Side-chain swaps in a minibinder against a Desulfomonile tiedjei response regulator

The target was a Desulfomonile tiedjei response regulator with CheY-like receiver, AAA-type ATPase and DNA-binding domains, of which this sequence may represent a single domain.

Target sequence: MDDQSILEHKRLLVVDDEADVLDIIKEQFPNTIVITGQTFETALELIENENFDLAILDIMGVNGFELLKSCRARHLPAAMLTARAINVESINEAIREGAVSFLPKEELGRLPELVAEILTELEQGRTHWAKLFERFGSYFKNKLGITWKNLEKPQYPGYY

Starting binder sequence: PSEEEIDAALAQGMSDMYDLMLQSVYDEVEEKGLSEAEGEALYNKRWDEMMEEFSRFAEEVENQ

Backbone model:
Amino acid sequence: MDDQSILEHKRLLVVDDEADVLDIIKEQFPNTIVITGQTFETALELIENENFDLAILDIMGVNGFELLKSCRARHLPAAMLTARAINVESINEAIREGAVSFLPKEELGRLPELVAEILTELEQGRTHWAKLFERFGSYFKNKLGITWKNLEKPQYPGYY
Amino acid sequence: PSEEEIDAALAQGMSDMYDLMLQSVYDEVEEKGLSEAEGEALYNKRWDEMMEEFSRFAEEVENQ
Repeated sequence: MDDQSILEHKRLLVVDDEADVLDIIKEQFPNTIVITGQTFETALELIENENFDLAILDIMGVNGFELLKSCRARHLPAAMLTARAINVESINEAIREGAVSFLPKEELGRLPELVAEILTELEQGRTHWAKLFERFGSYFKNKLGITWKNLEKPQYPGYY
Repeated sequence: PSEEEIDAALAQGMSDMYDLMLQSVYDEVEEKGLSEAEGEALYNKRWDEMMEEFSRFAEEVENQ
């Protein structure tokens, strides 16, 4: 899976209150424009005033679910990122609030691959949730107790 | 079949059914010129129908 050309010329917004996380993420995208925000207020200003192809939103330290609502209002696809253990309710809240994917902290080393998948699915009018469960179904089942039977309905992707 | 093989079949089946369901919604939206709200309503209906079909598929796979 070396075809990450879809990342070229893309603009990503990455929001996390930990500068080390932002630095790790930026290092993985040498050919992509990565704009970062460390606070809710900075991120909200960026969402309102700049254009992005995808936002990656930490849940906890920057009030990520409220930022997700702002992304939805601007038709900016957003994936949720967490550095903390999560449960089925957190994943279903992300789905319910219209996130296009979820990115566990254990997968930061694969972030360019996962972002390329998200963007590819979005260009085909799809969210990433079905593909995410296809690739990580065992992880979700064994660690989080989540199967397709527990999955809430993804938001209608025709808005993107 | 192993538990891993069952999980893979379920994940693949859901992914395939979702893709087909979503394409059917987009095809109808384009054919009938549906609004965004009408497309969303159709999507919600088709999701429910797909989940009923998937439940039957999952039962068959799990009960081999």

All structures and binding outcomes here were predicted computationally, not measured.

The first candidate was L22V, in the binder's first helix, where leucine lay against the target's R126 and P157. In this variant, predicted binding was about as strong as in the starting design. The shorter valine kept P157 but lost R126, so that contact was apparently dispensable. The starting design remained the incumbent, meaning the best design so far and the parent of the next candidate.

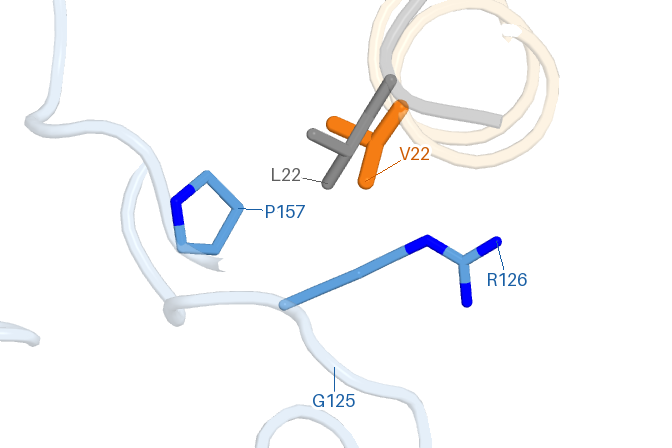
L22V beside target G125, R126 and P157, with the old side chain gray, the new one orange and target residues blue, as in all the close-ups. In every panel, a dashed line is a polar contact in that particular model; the text counts only contacts that most of the models share.

Y43L, in the binder's second helix, replaced a tyrosine that lay along the target's K153, P154, Q155, Y156 and P157 and hydrogen bonded to the P154 backbone. The predicted affinity conferred by Y43L trailed the incumbent's by a wide margin. The binder could no longer be placed reliably, so there were no new contacts to read. Leucine is hydrophobic but lacks both the flat ring and the hydroxyl, and either or both may have been needed.

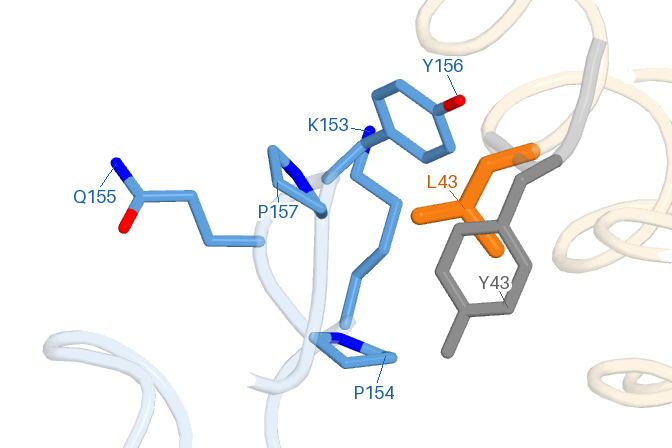
Y43L with the target stretch from K153 to P157.

M14L changed a first-helix methionine that touched the target's W148. With M14L, the modelled complex seemed just as tightly bound. Leucine also met W148, and binder Q12 settled against target E134. One medium-sized hydrophobic side chain apparently served as well as another, and M14 stayed.

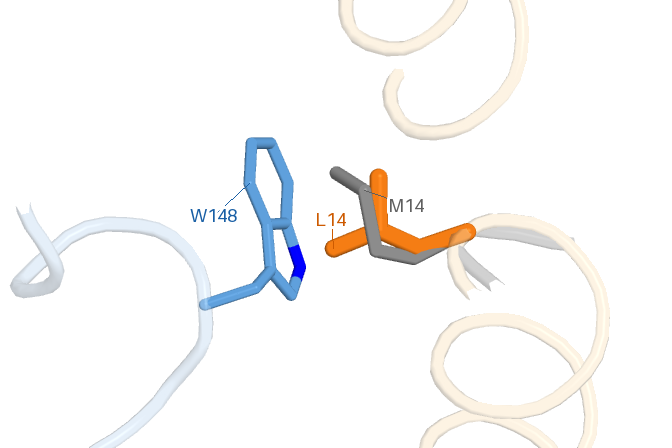
M14L next to target W148.

A11W put tryptophan in place of a first-helix alanine that touched the target's E134. This variant's predicted engagement with the target intensified. The indole reached target F133, G137, T147, W148 and L151, while binder Q12 gained contact with E134 and binder Y18 eased away from A130. The large ring probably covered a mostly hydrophobic patch beyond alanine's reach, helped by the room that a glycine such as G137 leaves. A11W joined the incumbent.

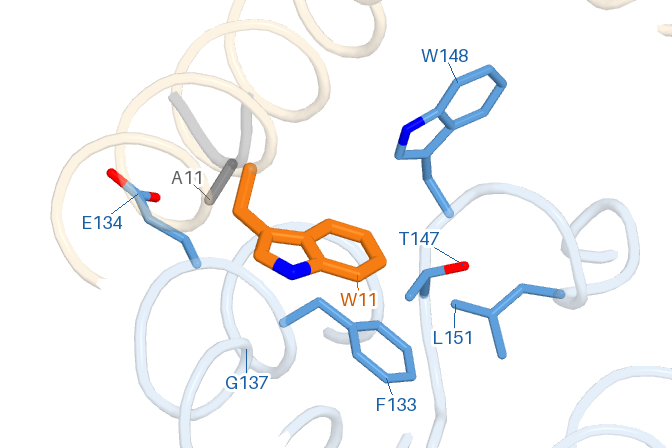
A11W among target F133, E134, G137, T147, W148 and L151.

Y18D changed a first-helix tyrosine that by then only grazed the target's A130, P154 and P157. It would seem that Y18D left predicted affinity where it was. Aspartate touched A130, while binder S15 lost its packing with A130 and E134, and Q12 its packing with E134. Tolerance of so different a side chain suggested that this ring contributed little. The swap was not kept.

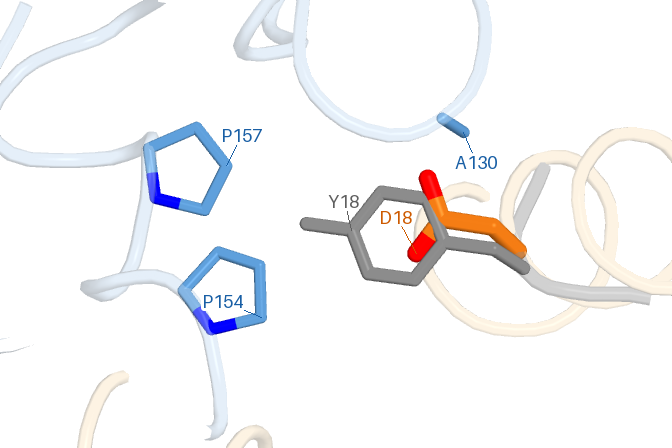
Y18D near target A130, P154 and P157.

S15K replaced a first-helix serine that touched the target's A130 and E134 and hydrogen bonded to the latter. Introduced into the binder, it gave an improved predicted affinity. Lysine lay along A130, K131 and E134 and formed a salt bridge with target E121, although it also came close to the like charge of R126. Its long chain probably covered more of the target helix, and the nearby glutamates may have offset the repulsion. The incumbent now carried A11W + S15K.

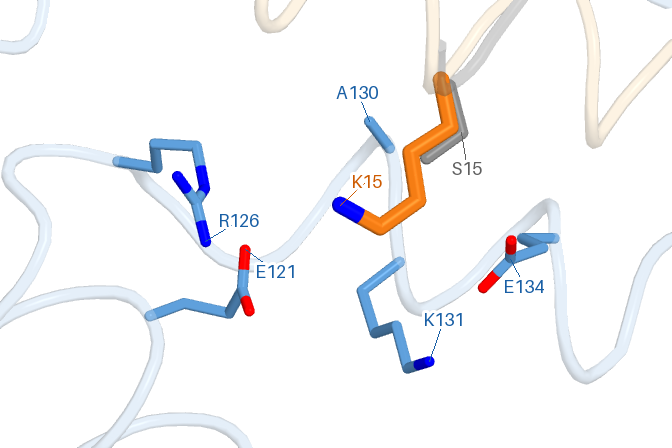
S15K with target E121, R126, A130, K131 and E134.

E40T shortened a second-helix glutamate that rested on the target's Y156 and hydrogen bonded to Y159. In this variant, computed binding was about as strong as in the incumbent. Threonine only brushed those tyrosines. Binder L22 and V25 picked up Y156, while K15 lost its bridge to E121 and D19 its packing with R126. Either the gains balanced the losses or the hydrogen bond was worth little. E40 stayed.

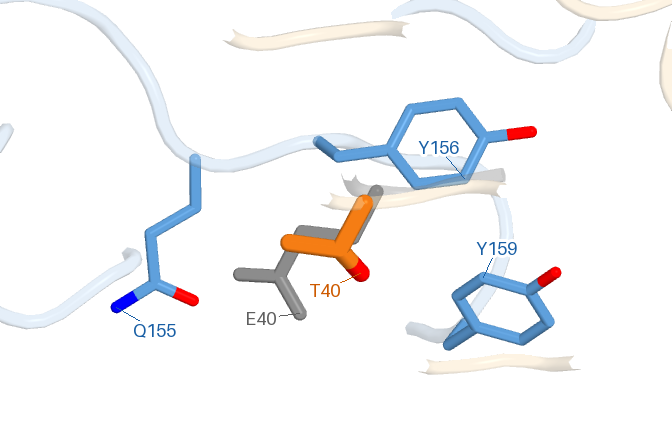
E40T beside target Q155, Y156 and Y159.

A58Y enlarged a second-helix alanine that sat against the target's W148. The predicted affinity it conferred fell short of the incumbent's. Tyrosine touched both W148 and K149, binder M14 made firmer contact with W148, and the bridge from K15 to E121 disappeared. These contacts did not clearly explain the decline, though the ring may have been too bulky for a spot where alanine fitted closely. A58 was retained.

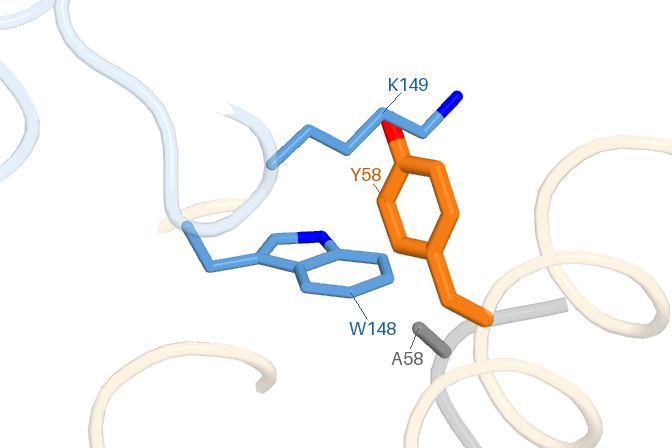
A58Y against target W148 and K149.

E40R reversed the charge of the binder glutamate that touched the target's Y156 and hydrogen bonded to Y159. With arginine there, the modelled complex seemed no more or less tightly bound. R40 kept the Y156 contact without the hydrogen bond, and K15 again lost E121. Since glutamate, threonine and arginine all fared alike, neither charge nor that hydrogen bond appeared to matter much here. The incumbent was unchanged.

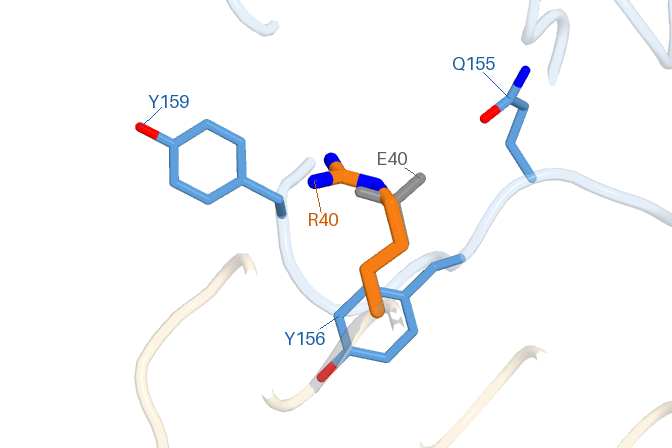
E40R alongside target Q155, Y156 and Y159.

Y26T replaced a first-helix tyrosine that nestled against the target's G125, Y156 and G158 and hydrogen bonded to the G125 backbone. The variant's predicted engagement with the target faded. Threonine made no consistent contact, and the bridge from K15 to E121 was absent too. Glycines leave backbone exposed for a ring to lie on, and threonine, despite its own hydroxyl, was presumably too short to get there. Y26 stayed.

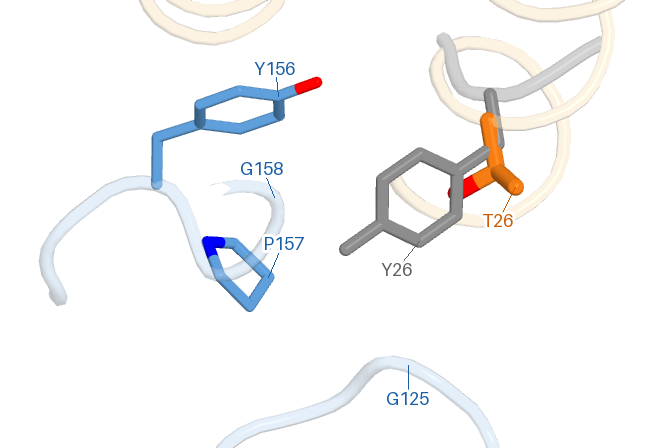
Y26T with target G125, Y156, P157 and G158.

E36Y changed a second-helix glutamate that touched the target's Y159. It would seem that this swap left predicted affinity higher. The new tyrosine met Y156 and G158 as well as Y159, and an aromatic ring probably suited this tyrosine-rich tail better than a carboxylate did. Elsewhere, binder Q12 and D19 lost packing with E134 and R126, respectively, and K15 lost its bridge to E121. That bridge had now vanished in better, worse and unchanged candidates, so it was unlikely to be decisive. The incumbent became A11W + S15K + E36Y.

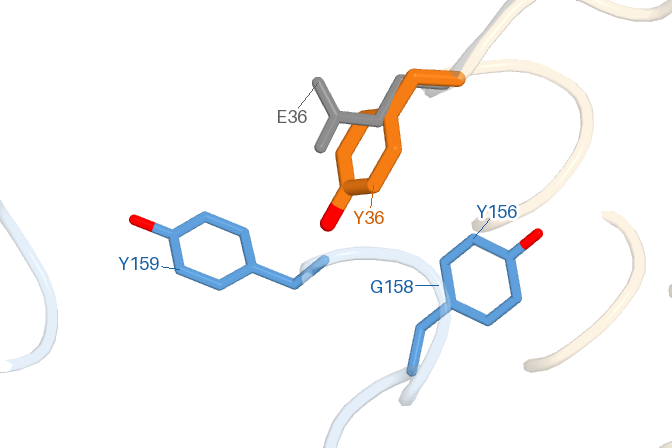
E36Y beside target Y156, G158 and Y159.

D7E lengthened a first-helix aspartate that lay against the target's K141 and formed a salt bridge with it. Introduced into the binder, D7E conserved the predicted affinity. Glutamate made the same contacts, probably because a flexible lysine can meet a carboxylate at either length. The swap was not carried forward.

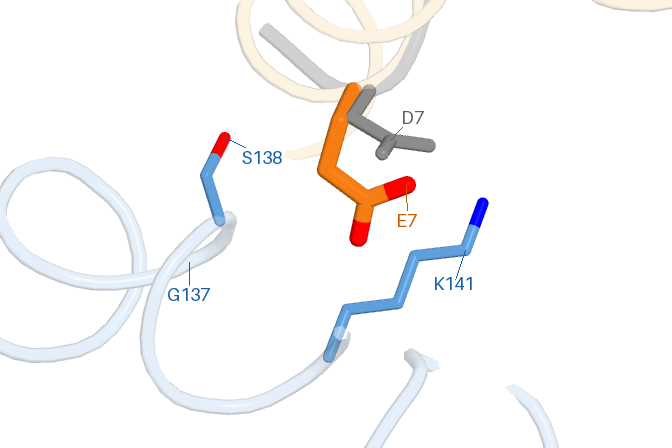
D7E near target G137, S138 and K141.

Y43R replaced the binder tyrosine that ran along the target's K153 to P157 and hydrogen bonded to the P154 backbone. In this variant, predicted binding was far weaker than in the incumbent, and no trustworthy arrangement of the complex emerged. Arginine has length and hydrogen bond donors, and leucine had offered hydrophobicity, yet neither sufficed. The likeliest reading was that this proline-rich stretch favored an aromatic ring, though the hydroxyl's share was never isolated. Y43 stayed.

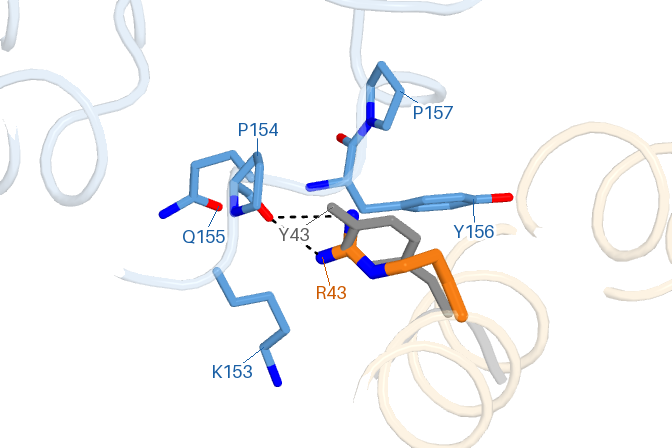
Y43R with target K153, P154, Q155, Y156 and P157.

W11M exchanged the binder tryptophan that touched the target's F133, G137, T147, W148 and L151. The predicted affinity conferred by methionine trailed that of the incumbent. It held on to F133 and G137 but missed T147, W148 and L151. With both alanine and methionine behind tryptophan, the site appeared to reward a side chain broad enough to span the whole patch. W11 was kept.

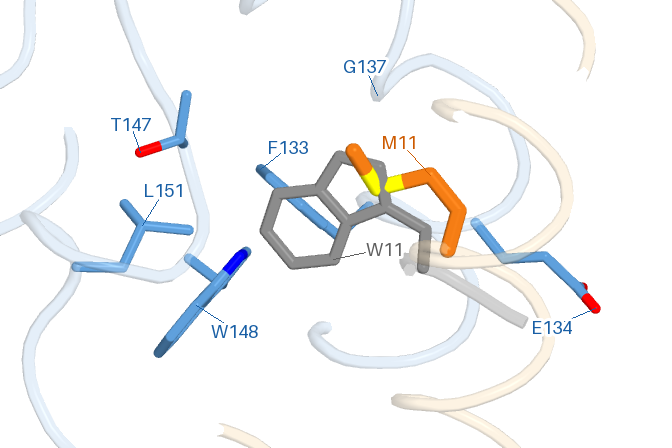
W11M among target F133, E134, G137, T147, W148 and L151.

G39A added a methyl group to a second-helix glycine that only skimmed the target's Y156. With G39A, the modelled complex seemed about as tightly bound as before. Alanine made fuller contact with Y156, but binder Y36 lost G158, so the changes may have cancelled out. Alanine's usual advantage in helices brought no evident benefit, and G39 stayed.

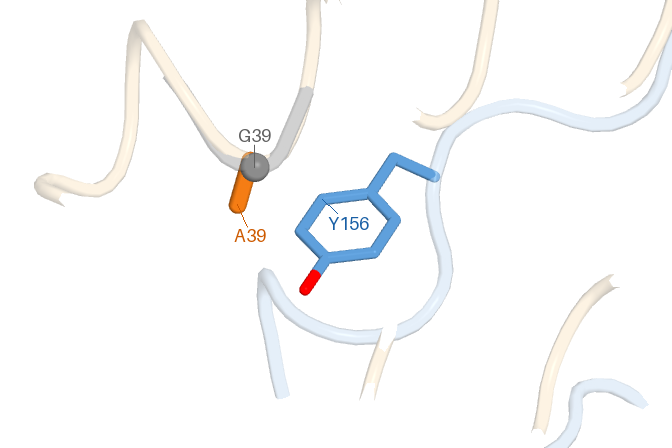
G39A next to target Y156.

M14F put a ring in place of the binder methionine, which in this incumbent had only a glancing contact with the target's W148. The variant's predicted engagement remained steady. Phenylalanine touched target A130 instead, and binder E62 gained a hydrogen bond to W148. As methionine, leucine and phenylalanine had all proved acceptable, the position seemed indifferent to hydrophobic shape. The swap was set aside.

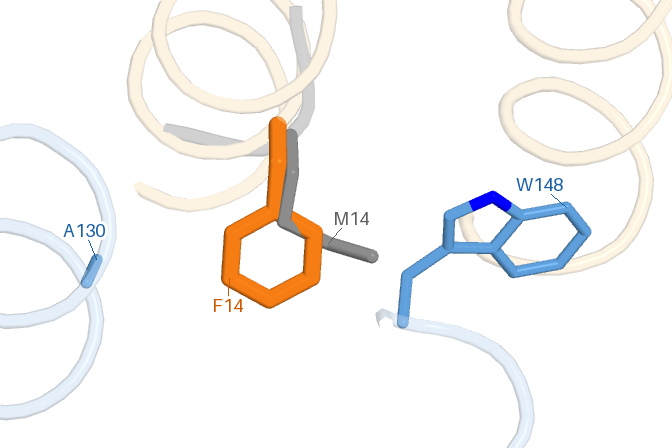
M14F with target A130 and W148.

Q12M replaced a first-helix glutamine that hydrogen bonded to the target's E134. It would seem that Q12M left predicted affinity unchanged. Methionine lost the hydrogen bond and merely brushed E134. Such a bond may be worth little when water can satisfy both partners nearly as well. Q12 remained.

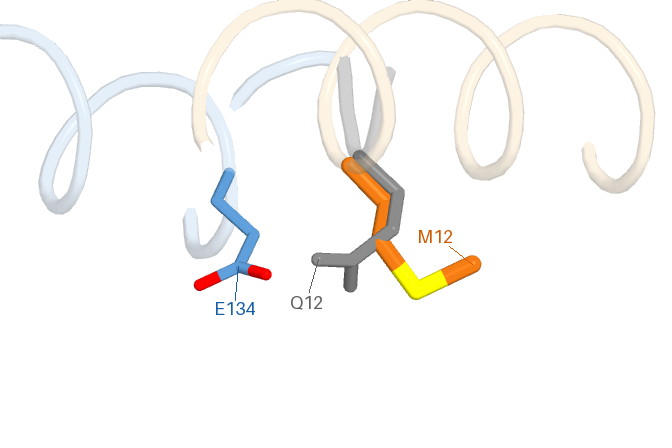
Q12M beside target E134.

L10V shortened a first-helix leucine that was only marginally in contact with the target's W148. Introduced into the binder, it gave essentially the same predicted affinity. Valine sat against W148 while binder M51 lost that contact. Binder E62 hydrogen bonded to W148, K15 regained E121, and D19 lay against R126 again. These added contacts did not translate into a gain, and the incumbent stood.

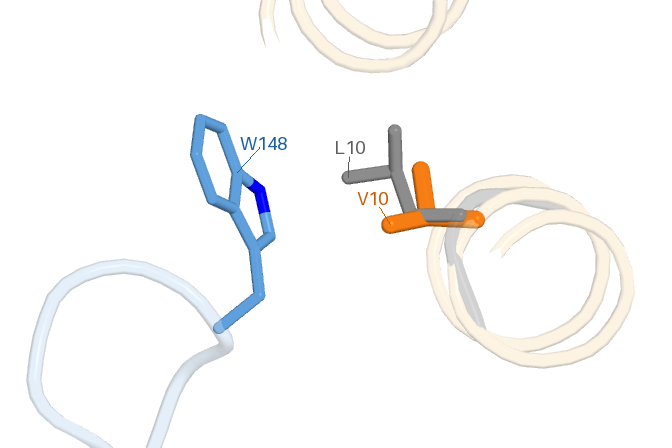
L10V next to target W148.

The best design overall was A11W + S15K + E36Y. It was predicted to bind far better than the starting design, with a confidently modelled interface.

Final binder sequence: PSEEEIDAALWQGMKDMYDLMLQSVYDEVEEKGLSYAEGEALYNKRWDEMMEEFSRFAEEVENQ

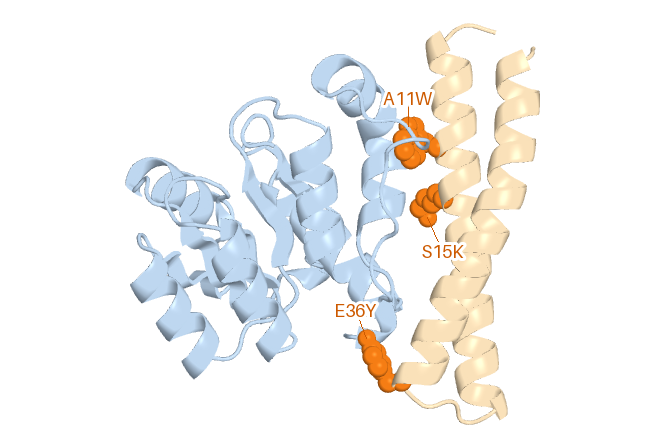
The whole final complex, with the target pale blue, the binder pale orange and the side chains that differ from the start as orange spheres.

For this target, the predictions favor aromatic side chains at specific binder positions. Y43 along the target's K153 to P157 was the most sensitive of those tested. Y26 supplies a ring and a hydroxyl for the backbone around G125 and G158, and Y36 suits the tail at Y156, G158 and Y159. Position 11 favors tryptophan, spanning the patch from F133 and G137 to T147, W148 and L151. At position 15, lysine along A130, K131 and E134 is favored over serine, apparently without needing a salt bridge to E121.

Either acid at binder position 7 pairs with the target's K141. Binder positions 10, 12, 14, 18, 22, 39 and 40 tolerated the swaps tried without a predicted gain. Binder E3, D19, N44, W47, M51, F54 and S55 also touch the target but were never varied, so their importance is unknown. The predictions argue against giving up the rings at 11, 26 and 43, and against adding bulk indiscriminately: tyrosine at 58, beside the target's W148, touched more of the target and still fared worse than alanine.